The starting design was a 94-residue helical minibinder directed at the F subunit of a vacuolar H+-transporting two-sector ATPase from Gammaproteobacteria. All structures and binding outcomes described here were computed, and none was measured experimentally.

Target sequence: MSIPHYIGDADTAAALRLAGVQVYVPGEDEDAEALFQQRLAETDFLLLGTAFARRLPPQTLKAALQAGQPLVAVIPDVLGREDFIGESVRLRRELGWGSTT

Starting design: MKKKKKKKKKKLINKLFKVIQVYDYLIEWIFKRAKEEKLDKEEIKESAEIFLGVILLMAREVVKDIEDEPIKKEIAEKAIDRFIDKVIEKLKKL

The two are predicted to dock like this:
Amino acid sequence: MSIPHYIGDADTAAALRLAGVQVYVPGEDEDAEALFQQRLAETDFLLLGTAFARRLPPQTLKAALQAGQPLVAVIPDVLGREDFIGESVRLRRELGWGSTT
Amino acid sequence: MKKKKKKKKKKLINKLFKVIQVYDYLIEWIFKRAKEEKLDKEEIKESAEIFLGVILLMAREVVKDIEDEPIKKEIAEKAIDRFIDKVIEKLKKL
Repeated sequence: MSIPHYIGDADTAAALRLAGVQVYVPGEDEDAEALFQQRLAETDFLLLGTAFARRLPPQTLKAALQAGQPLVAVIPDVLGREDFIGESVRLRRELGWGSTT
Repeated sequence: MKKKKKKKKKKLINKLFKVIQVYDYLIEWIFKRAKEEKLDKEEIKESAEIFLGVILLMAREVVKDIEDEPIKKEIAEKAIDRFIDKVIEKLKKL
């Protein structure tokens, strides 16, 4: 298995980078399809932010999502940090990790 | 069962299966990274929390994209429960 890659917005990328993902925050003038194909060739697992996924030709994205290898998925932007934090707190409680904090 | 209704259910199952695939890859990546980079427990927990948050947000988006409420609720709840169970089982090994 290879390092997961992510292409998308800066906020989501910053969070994923902390978790060991290779991240790319493309400029608006960057060739989205070229970047996508370049990253797809470099990893077994590629995550796309919703806004970046919309910059790809619909047929290209659909084919990649259906191929299954490499694994490609579109993830929501990491917005509404309350929802993100709430799910994390619930999981910590189930695992017993939050006993001191 | 009508073709359209069966096709919608299969599309939903495929979307939820994608979320499971993402979860499986990211959790195995945490284990691989922890071994290779000699991560301590706090670093592993931080990575797990980020990935779990992403995975649960993905599951929520699948539920939002579904028009048929009763089927959406049942399938989404089972998928979320399955993710939580898998997460707990994998992380207990840390």

Binder helix 1 lay across the target's N-terminal residues and the strand residues Phe45 and Leu71. Helix 2 ran past target Ala15 to Ala19, Ile75 and Pro76, and formed salt bridges with target Glu87 and Arg92. Helix 3 met target Glu94, Leu95 and Trp97. Each step substituted binder residues in the current lead, the best design up to that point, which was initially the starting design.

## Step 1

Introducing Glu28→Arg + Ile88→Val gave no appreciable shift in predicted binding. Position 28 rested against target Met1 with either charge, and the shorter Val88 kept target Leu95 while losing Glu94. The lead was unchanged.

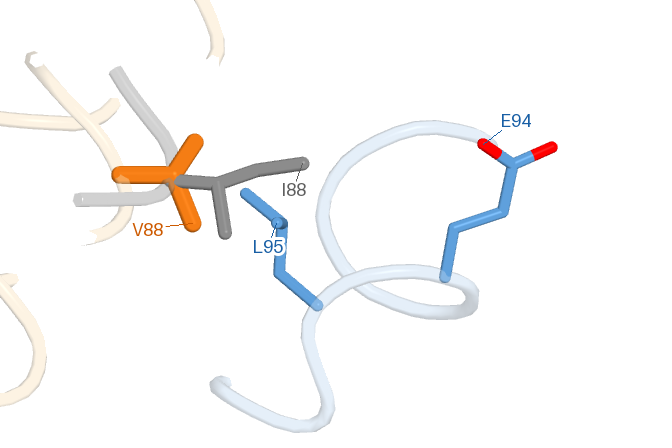
Ile88→Val beside target Glu94 and Leu95, with the old side chain gray, the new one orange and target residues blue. These views use one predicted model apiece and draw its polar contacts as dashes; the description keeps to bonds found in a majority of the models.

## Step 2

Relative to the current lead, Trp29→Met + Lys45→Phe made a far poorer predicted binder and was discarded. Trp29 had covered target Met1 to Pro4 and hydrogen-bonded to the Gly20 backbone, while Lys45 had touched target Trp97. The variant could not be placed reliably. Methionine has neither a broad ring nor a hydrogen-bond donor, a plausible cause, although Phe45 may have contributed.

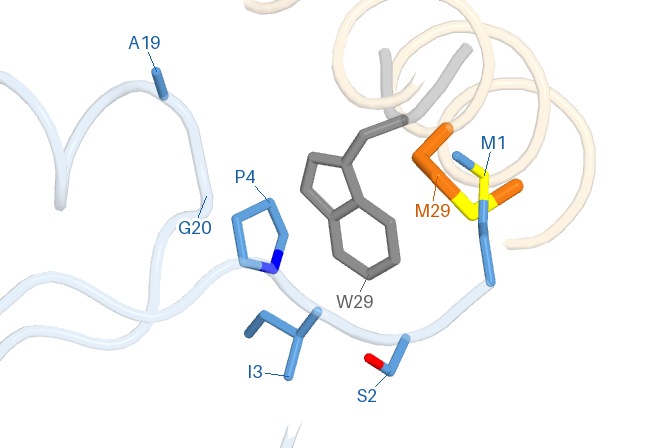
Trp29→Met, superposed on the earlier pose, with target Met1 to Pro4, Ala19 and Gly20.

## Step 3

Phe51→Thr + Arg60→Phe was predicted to be detrimental to binding and was dropped. Phe51 had lain against target Leu16, Ala19 and Val21, and Arg60 had paired with target Glu87. Neither replacement kept a stable contact, probably because threonine was too small for that nonpolar patch and phenylalanine carried no charge.

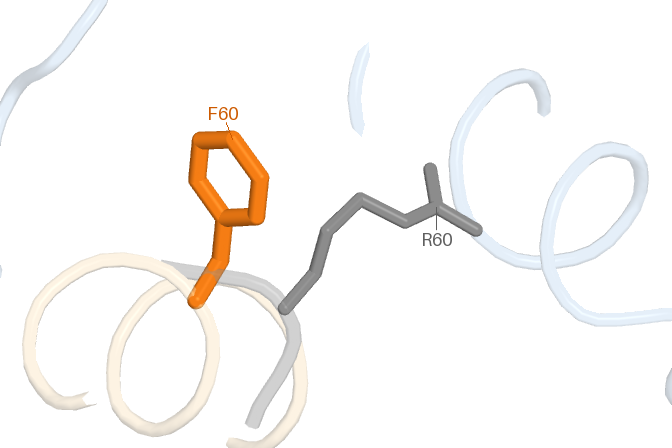
Arg60→Phe, with the old binder superposed on the new pose and no target residue near enough to draw.

## Step 4

With Tyr25→Val + Phe51→Tyr, predicted binding stayed about level, and the lead stood. Val25 lost the hydrogen bonds to target Ser2 and contact with Pro4 and Asp44, but kept Met1 and Phe45 and added Leu71. Tyr51 exchanged target Leu16 and Val21 for a hydrogen bond to the Ala19 backbone. Gains and losses may have cancelled.

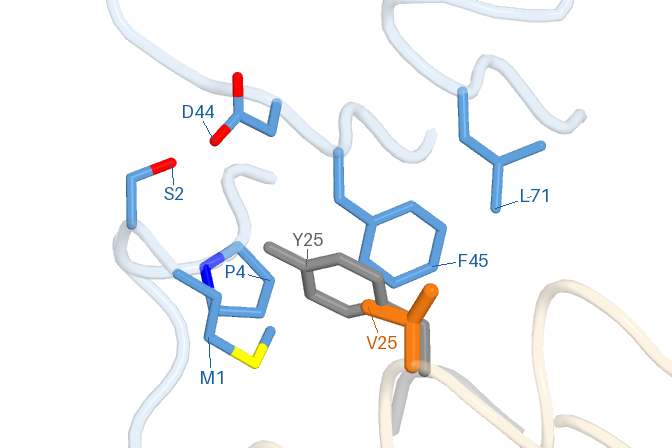
Tyr25→Val with target Met1, Ser2, Pro4, Asp44, Phe45 and Leu71.

## Step 5

Gln21→Ile + Leu26→Met yielded a poorer predicted binder than the current lead and was not kept. Position 21 still met target Leu71, while Met26 retained target Phe45 but traded Pro4 for Leu47. Binder Tyr25 also lost a hydrogen bond to target Ser2. These modest changes did not clearly explain the decline.

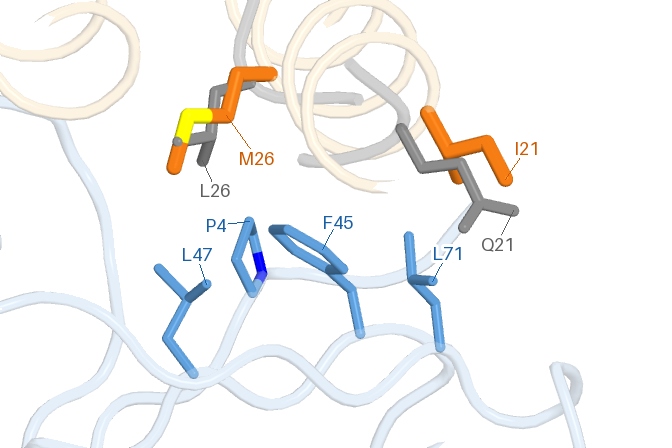
Leu26→Met and Gln21→Ile with target Pro4, Phe45, Leu47 and Leu71.

## Step 6

Trp29→Val + Glu49→Gln was predicted to be severely detrimental and was discarded. No dependable pose emerged. Valine was presumably too small to cover the target's N-terminus, and neutral glutamine could not reproduce the salt bridge to target Arg92. As in step 2, suspicion fell on the missing ring, though its effect was not isolated.

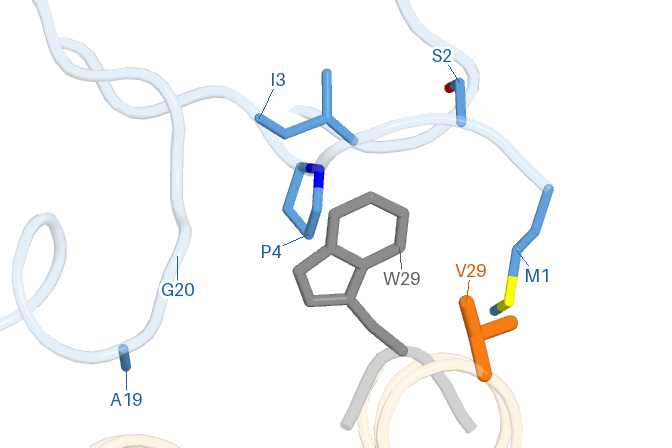
Trp29→Val, superposed on the earlier pose, with target Met1 to Pro4, Ala19 and Gly20.

## Step 7

Introducing Ile50→Tyr + Leu56→Lys brought a decline in predicted binding, so the lead stood. Tyr50 kept target Ala15, Leu18 and Ala19 but lost Leu16 and Phe84, suggesting a poorer fit than the branched isoleucine. Lys56, replacing a nonpolar contact, formed a salt bridge with target Glu87, but binder Arg60 lost its own, and the new charge lay near the like-charged target Arg90.

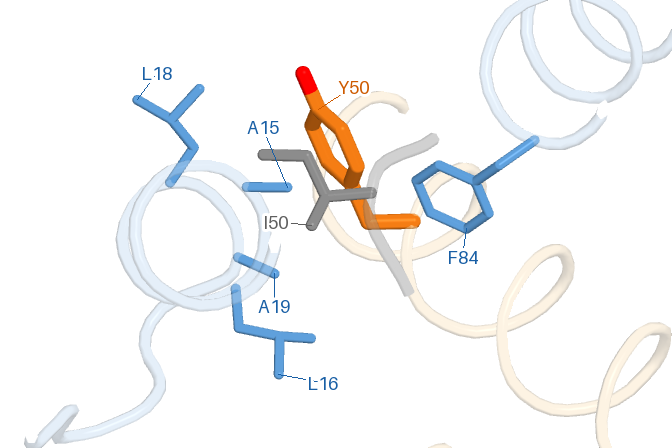
Ile50→Tyr with target Ala15, Leu16, Leu18, Ala19 and Phe84.

## Step 8

Against the current lead, Tyr25→Asn + Ile50→Ala made a weaker predicted binder and was dropped. Asn25 touched target Met1, Phe45 and Leu71, as the tolerated valine had, while Ala50 only grazed target Ala15 and Ala19. Lost nonpolar bulk at position 50 seemed the likelier cause, although asparagine's polarity may also have mattered.

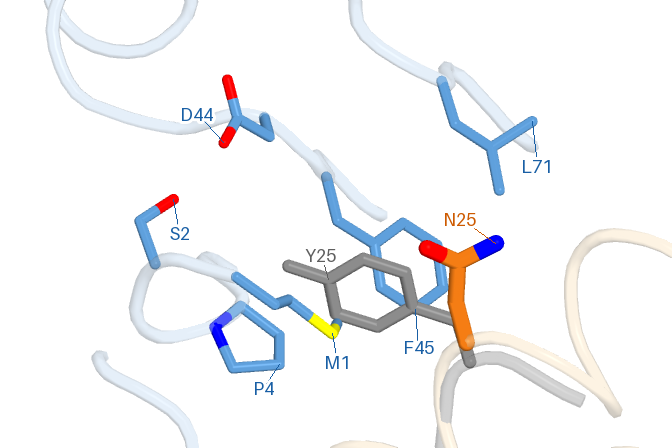
Tyr25→Asn with target Met1, Ser2, Pro4, Asp44, Phe45 and Leu71.

## Step 9

Leu52→Val + Ile84→Val was predicted to be roughly neutral and was not adopted. Val52 still reached target Leu91. Ile84 had only brushed target Arg90 and Leu91, so valine's failure to hold either probably cost little.

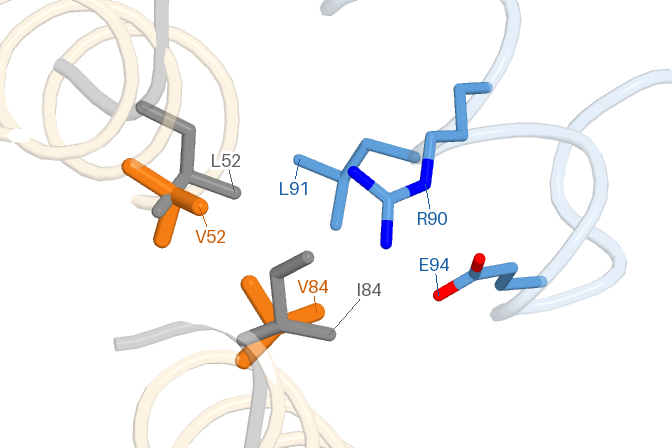
Ile84→Val and Leu52→Val with target Arg90, Leu91 and Glu94.

## Step 10

With Val22→Leu + Ala48→Leu, predicted binding declined, and the lead was unchanged. Leu22 extended beyond target Phe45 to Leu71 and Ala73, both of which binder Lys18 stopped packing against. Position 48 still met target Trp97, while binder Phe51 lost target Leu16. The added bulk may have displaced neighbours more than it filled space.

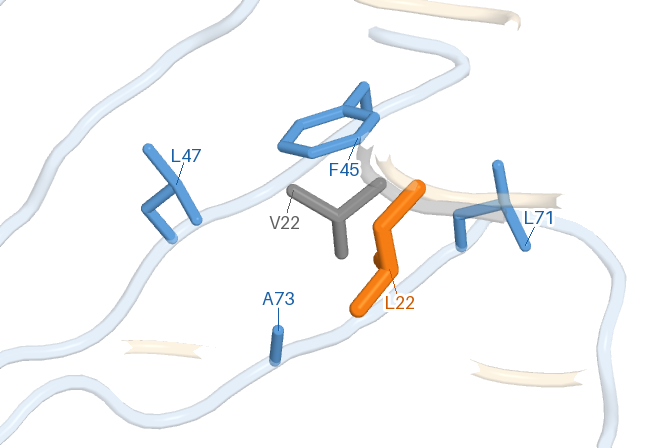
Val22→Leu with target Phe45, Leu47, Leu71 and Ala73.

## Step 11

Lys45→His + Glu49→Met gave a predicted binder about equivalent to the current lead, which was retained. His45 added a hydrogen bond to its contact with target Trp97. Met49 gave up the salt bridge to target Arg92 but lay along Ser88, Leu91, Arg92 and Trp97, suggesting that packing could stand in for the charge pair.

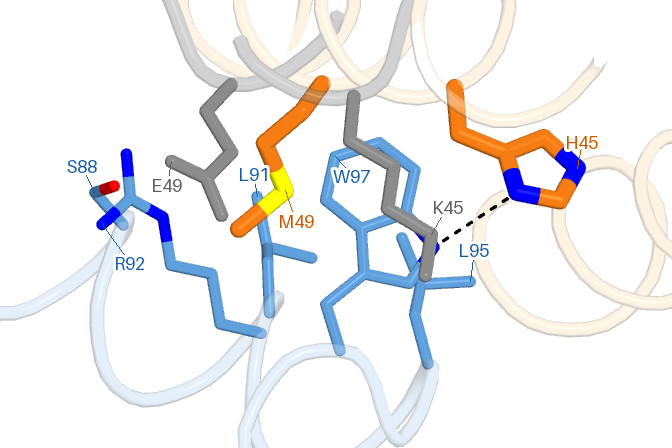
Glu49→Met and Lys45→His with target Ser88, Leu91, Arg92, Leu95 and Trp97.

## Step 12

Trp29→Tyr + Lys45→Leu was predicted to be beneficial and became the current lead. Tyr29 lost target Ser2 but preserved the other N-terminal contacts and the hydrogen bond to Gly20, as a ring bearing a donor could. Leu45 moved from target Trp97 to Arg92 and Leu95. Binder Glu42 gained a salt bridge to target Arg92, while Arg60 lost its bridge to target Glu87. Removing a positive charge near Arg92 may have helped, but the substitutions were not tested separately.

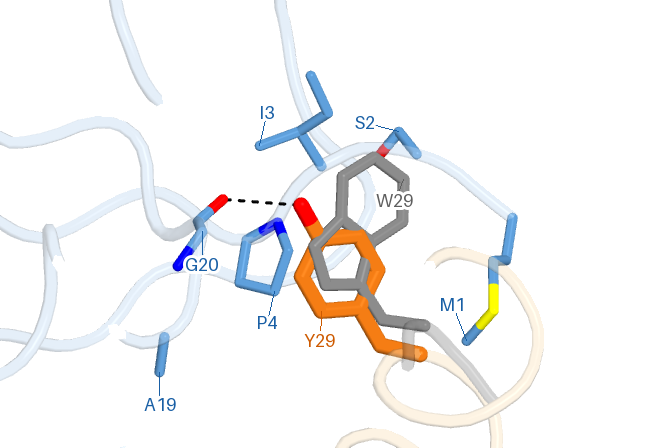
Trp29→Tyr with target Met1 to Pro4, Ala19 and Gly20.

## Step 13

Introducing Tyr29→Trp + Leu91→Val improved predicted binding, and the variant became the current lead, with Leu45 carried forward. The restored tryptophan regained target Ser2. Binder Val91 touched target Leu95 and Trp97, whereas leucine in the preceding lead had met only Leu95. The broader ring, the more compact valine or both could have been responsible.

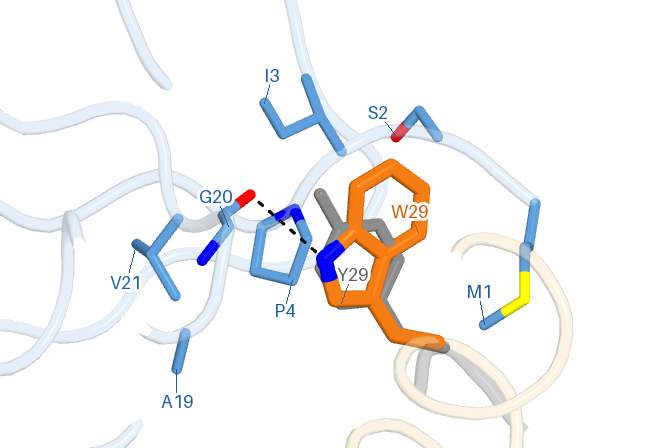
Tyr29→Trp with target Met1 to Pro4 and Ala19 to Val21.

## Step 14

Relative to the current lead, Met58→Leu + Ile84→His made a poorer predicted binder and was dropped. Position 58 still met target Ala73 and Ile75, and position 84 still met target Arg90 and Leu91. The contacts thus offered no explanation, though polar histidine may have suited that leucine less well.

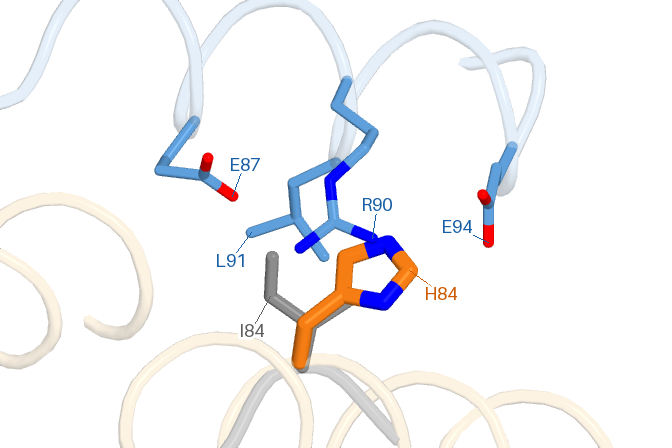
Ile84→His with target Glu87, Arg90, Leu91 and Glu94.

## Step 15

Leu56→Gly + Ile84→His was predicted to be detrimental, and the lead stood. Leu56 had rested on target Phe84, which glycine scarcely reached, and glycine also tends to destabilize helices. His84 added contact with target Glu94 and a hydrogen bond to the target Leu91 backbone, yet these evidently did not suffice.

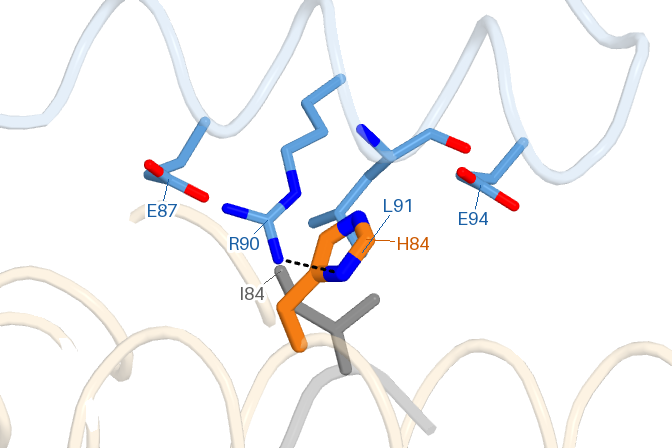
Ile84→His with target Glu87, Arg90, Leu91 and Glu94.

## Step 16

With Tyr25→Phe + Leu57→Arg, predicted binding barely shifted, and neither substitution was kept. Phe25 preserved the ring's packing without the hydrogen bonds to target Ser2, again suggesting that these were dispensable. Arg57 kept target Pro76 but lost Val78 and Leu79, at no evident net cost.

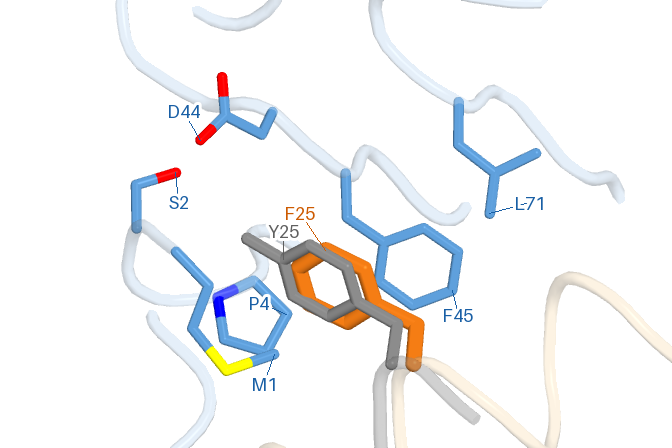
Tyr25→Phe with target Met1, Ser2, Pro4, Asp44, Phe45 and Leu71.

## Step 17

Val22→Met + Val91→Leu produced a weaker predicted binder than the current lead and was discarded. Like leucine earlier, Met22 reached past target Phe45 to Leu71 and Ala73, while binder Val54 and Met58 lost target Ile75, consistent with crowding. Binder Leu91 kept target Leu95 but lost Trp97, so either substitution could have contributed.

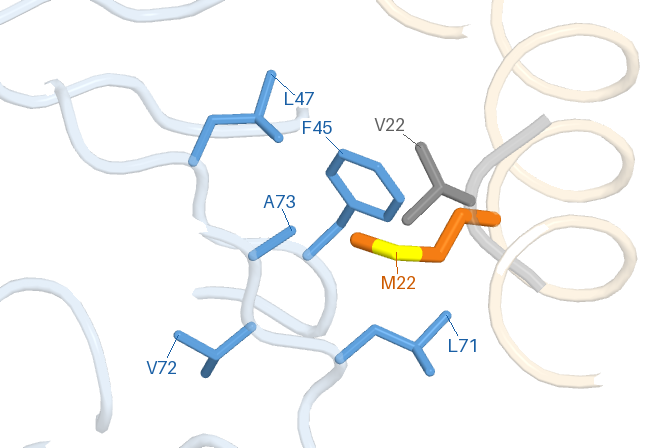
Val22→Met with target Phe45, Leu47 and Leu71 to Ala73.

## The resulting design and the target's preferences

The best design came from step 13 and differed from the start only by Lys45→Leu + Leu91→Val. Its interface was modelled with confidence, and its predicted binding was far better.

Final design: MKKKKKKKKKKLINKLFKVIQVYDYLIEWIFKRAKEEKLDKEEILESAEIFLGVILLMAREVVKDIEDEPIKKEIAEKAIDRFIDKVIEKVKKL

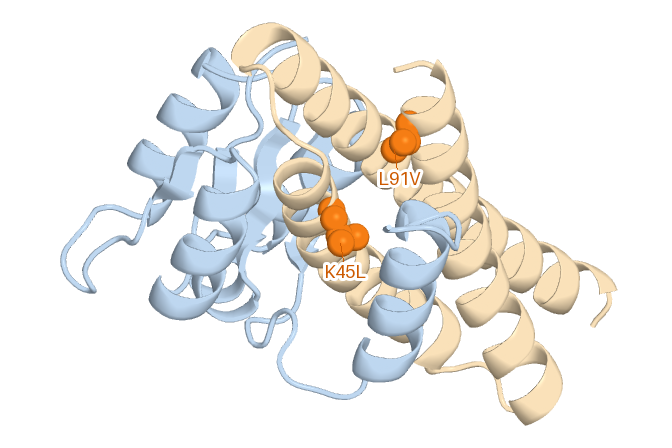
The final complex, with the target pale blue, the binder pale orange and side chains differing from the start as orange spheres.

Because substitutions came in pairs, preferences at single positions remained inferences. The predictions favored an aromatic hydrogen-bond donor at binder position 29, covering the target's N-terminus and reaching Gly20. They also favored Ile50 and an aromatic residue at 51 against the target helix around Ala19, and nonpolar Leu56 against target Phe84. Near target Arg92 and Trp97, the preferred combination was Leu45 with compact Val91, accompanied by acidic Glu42 and Glu49. Binder positions 25, 28, 49 and 57 appeared more permissive.

The predictions argued against nonaromatic residues at binder position 29, side chains larger than valine at 22, alanine or tyrosine at 50, threonine at 51, lysine or glycine at 56, and histidine at 84. Overall, they favored closely fitted, mostly nonpolar side chains over added bulk.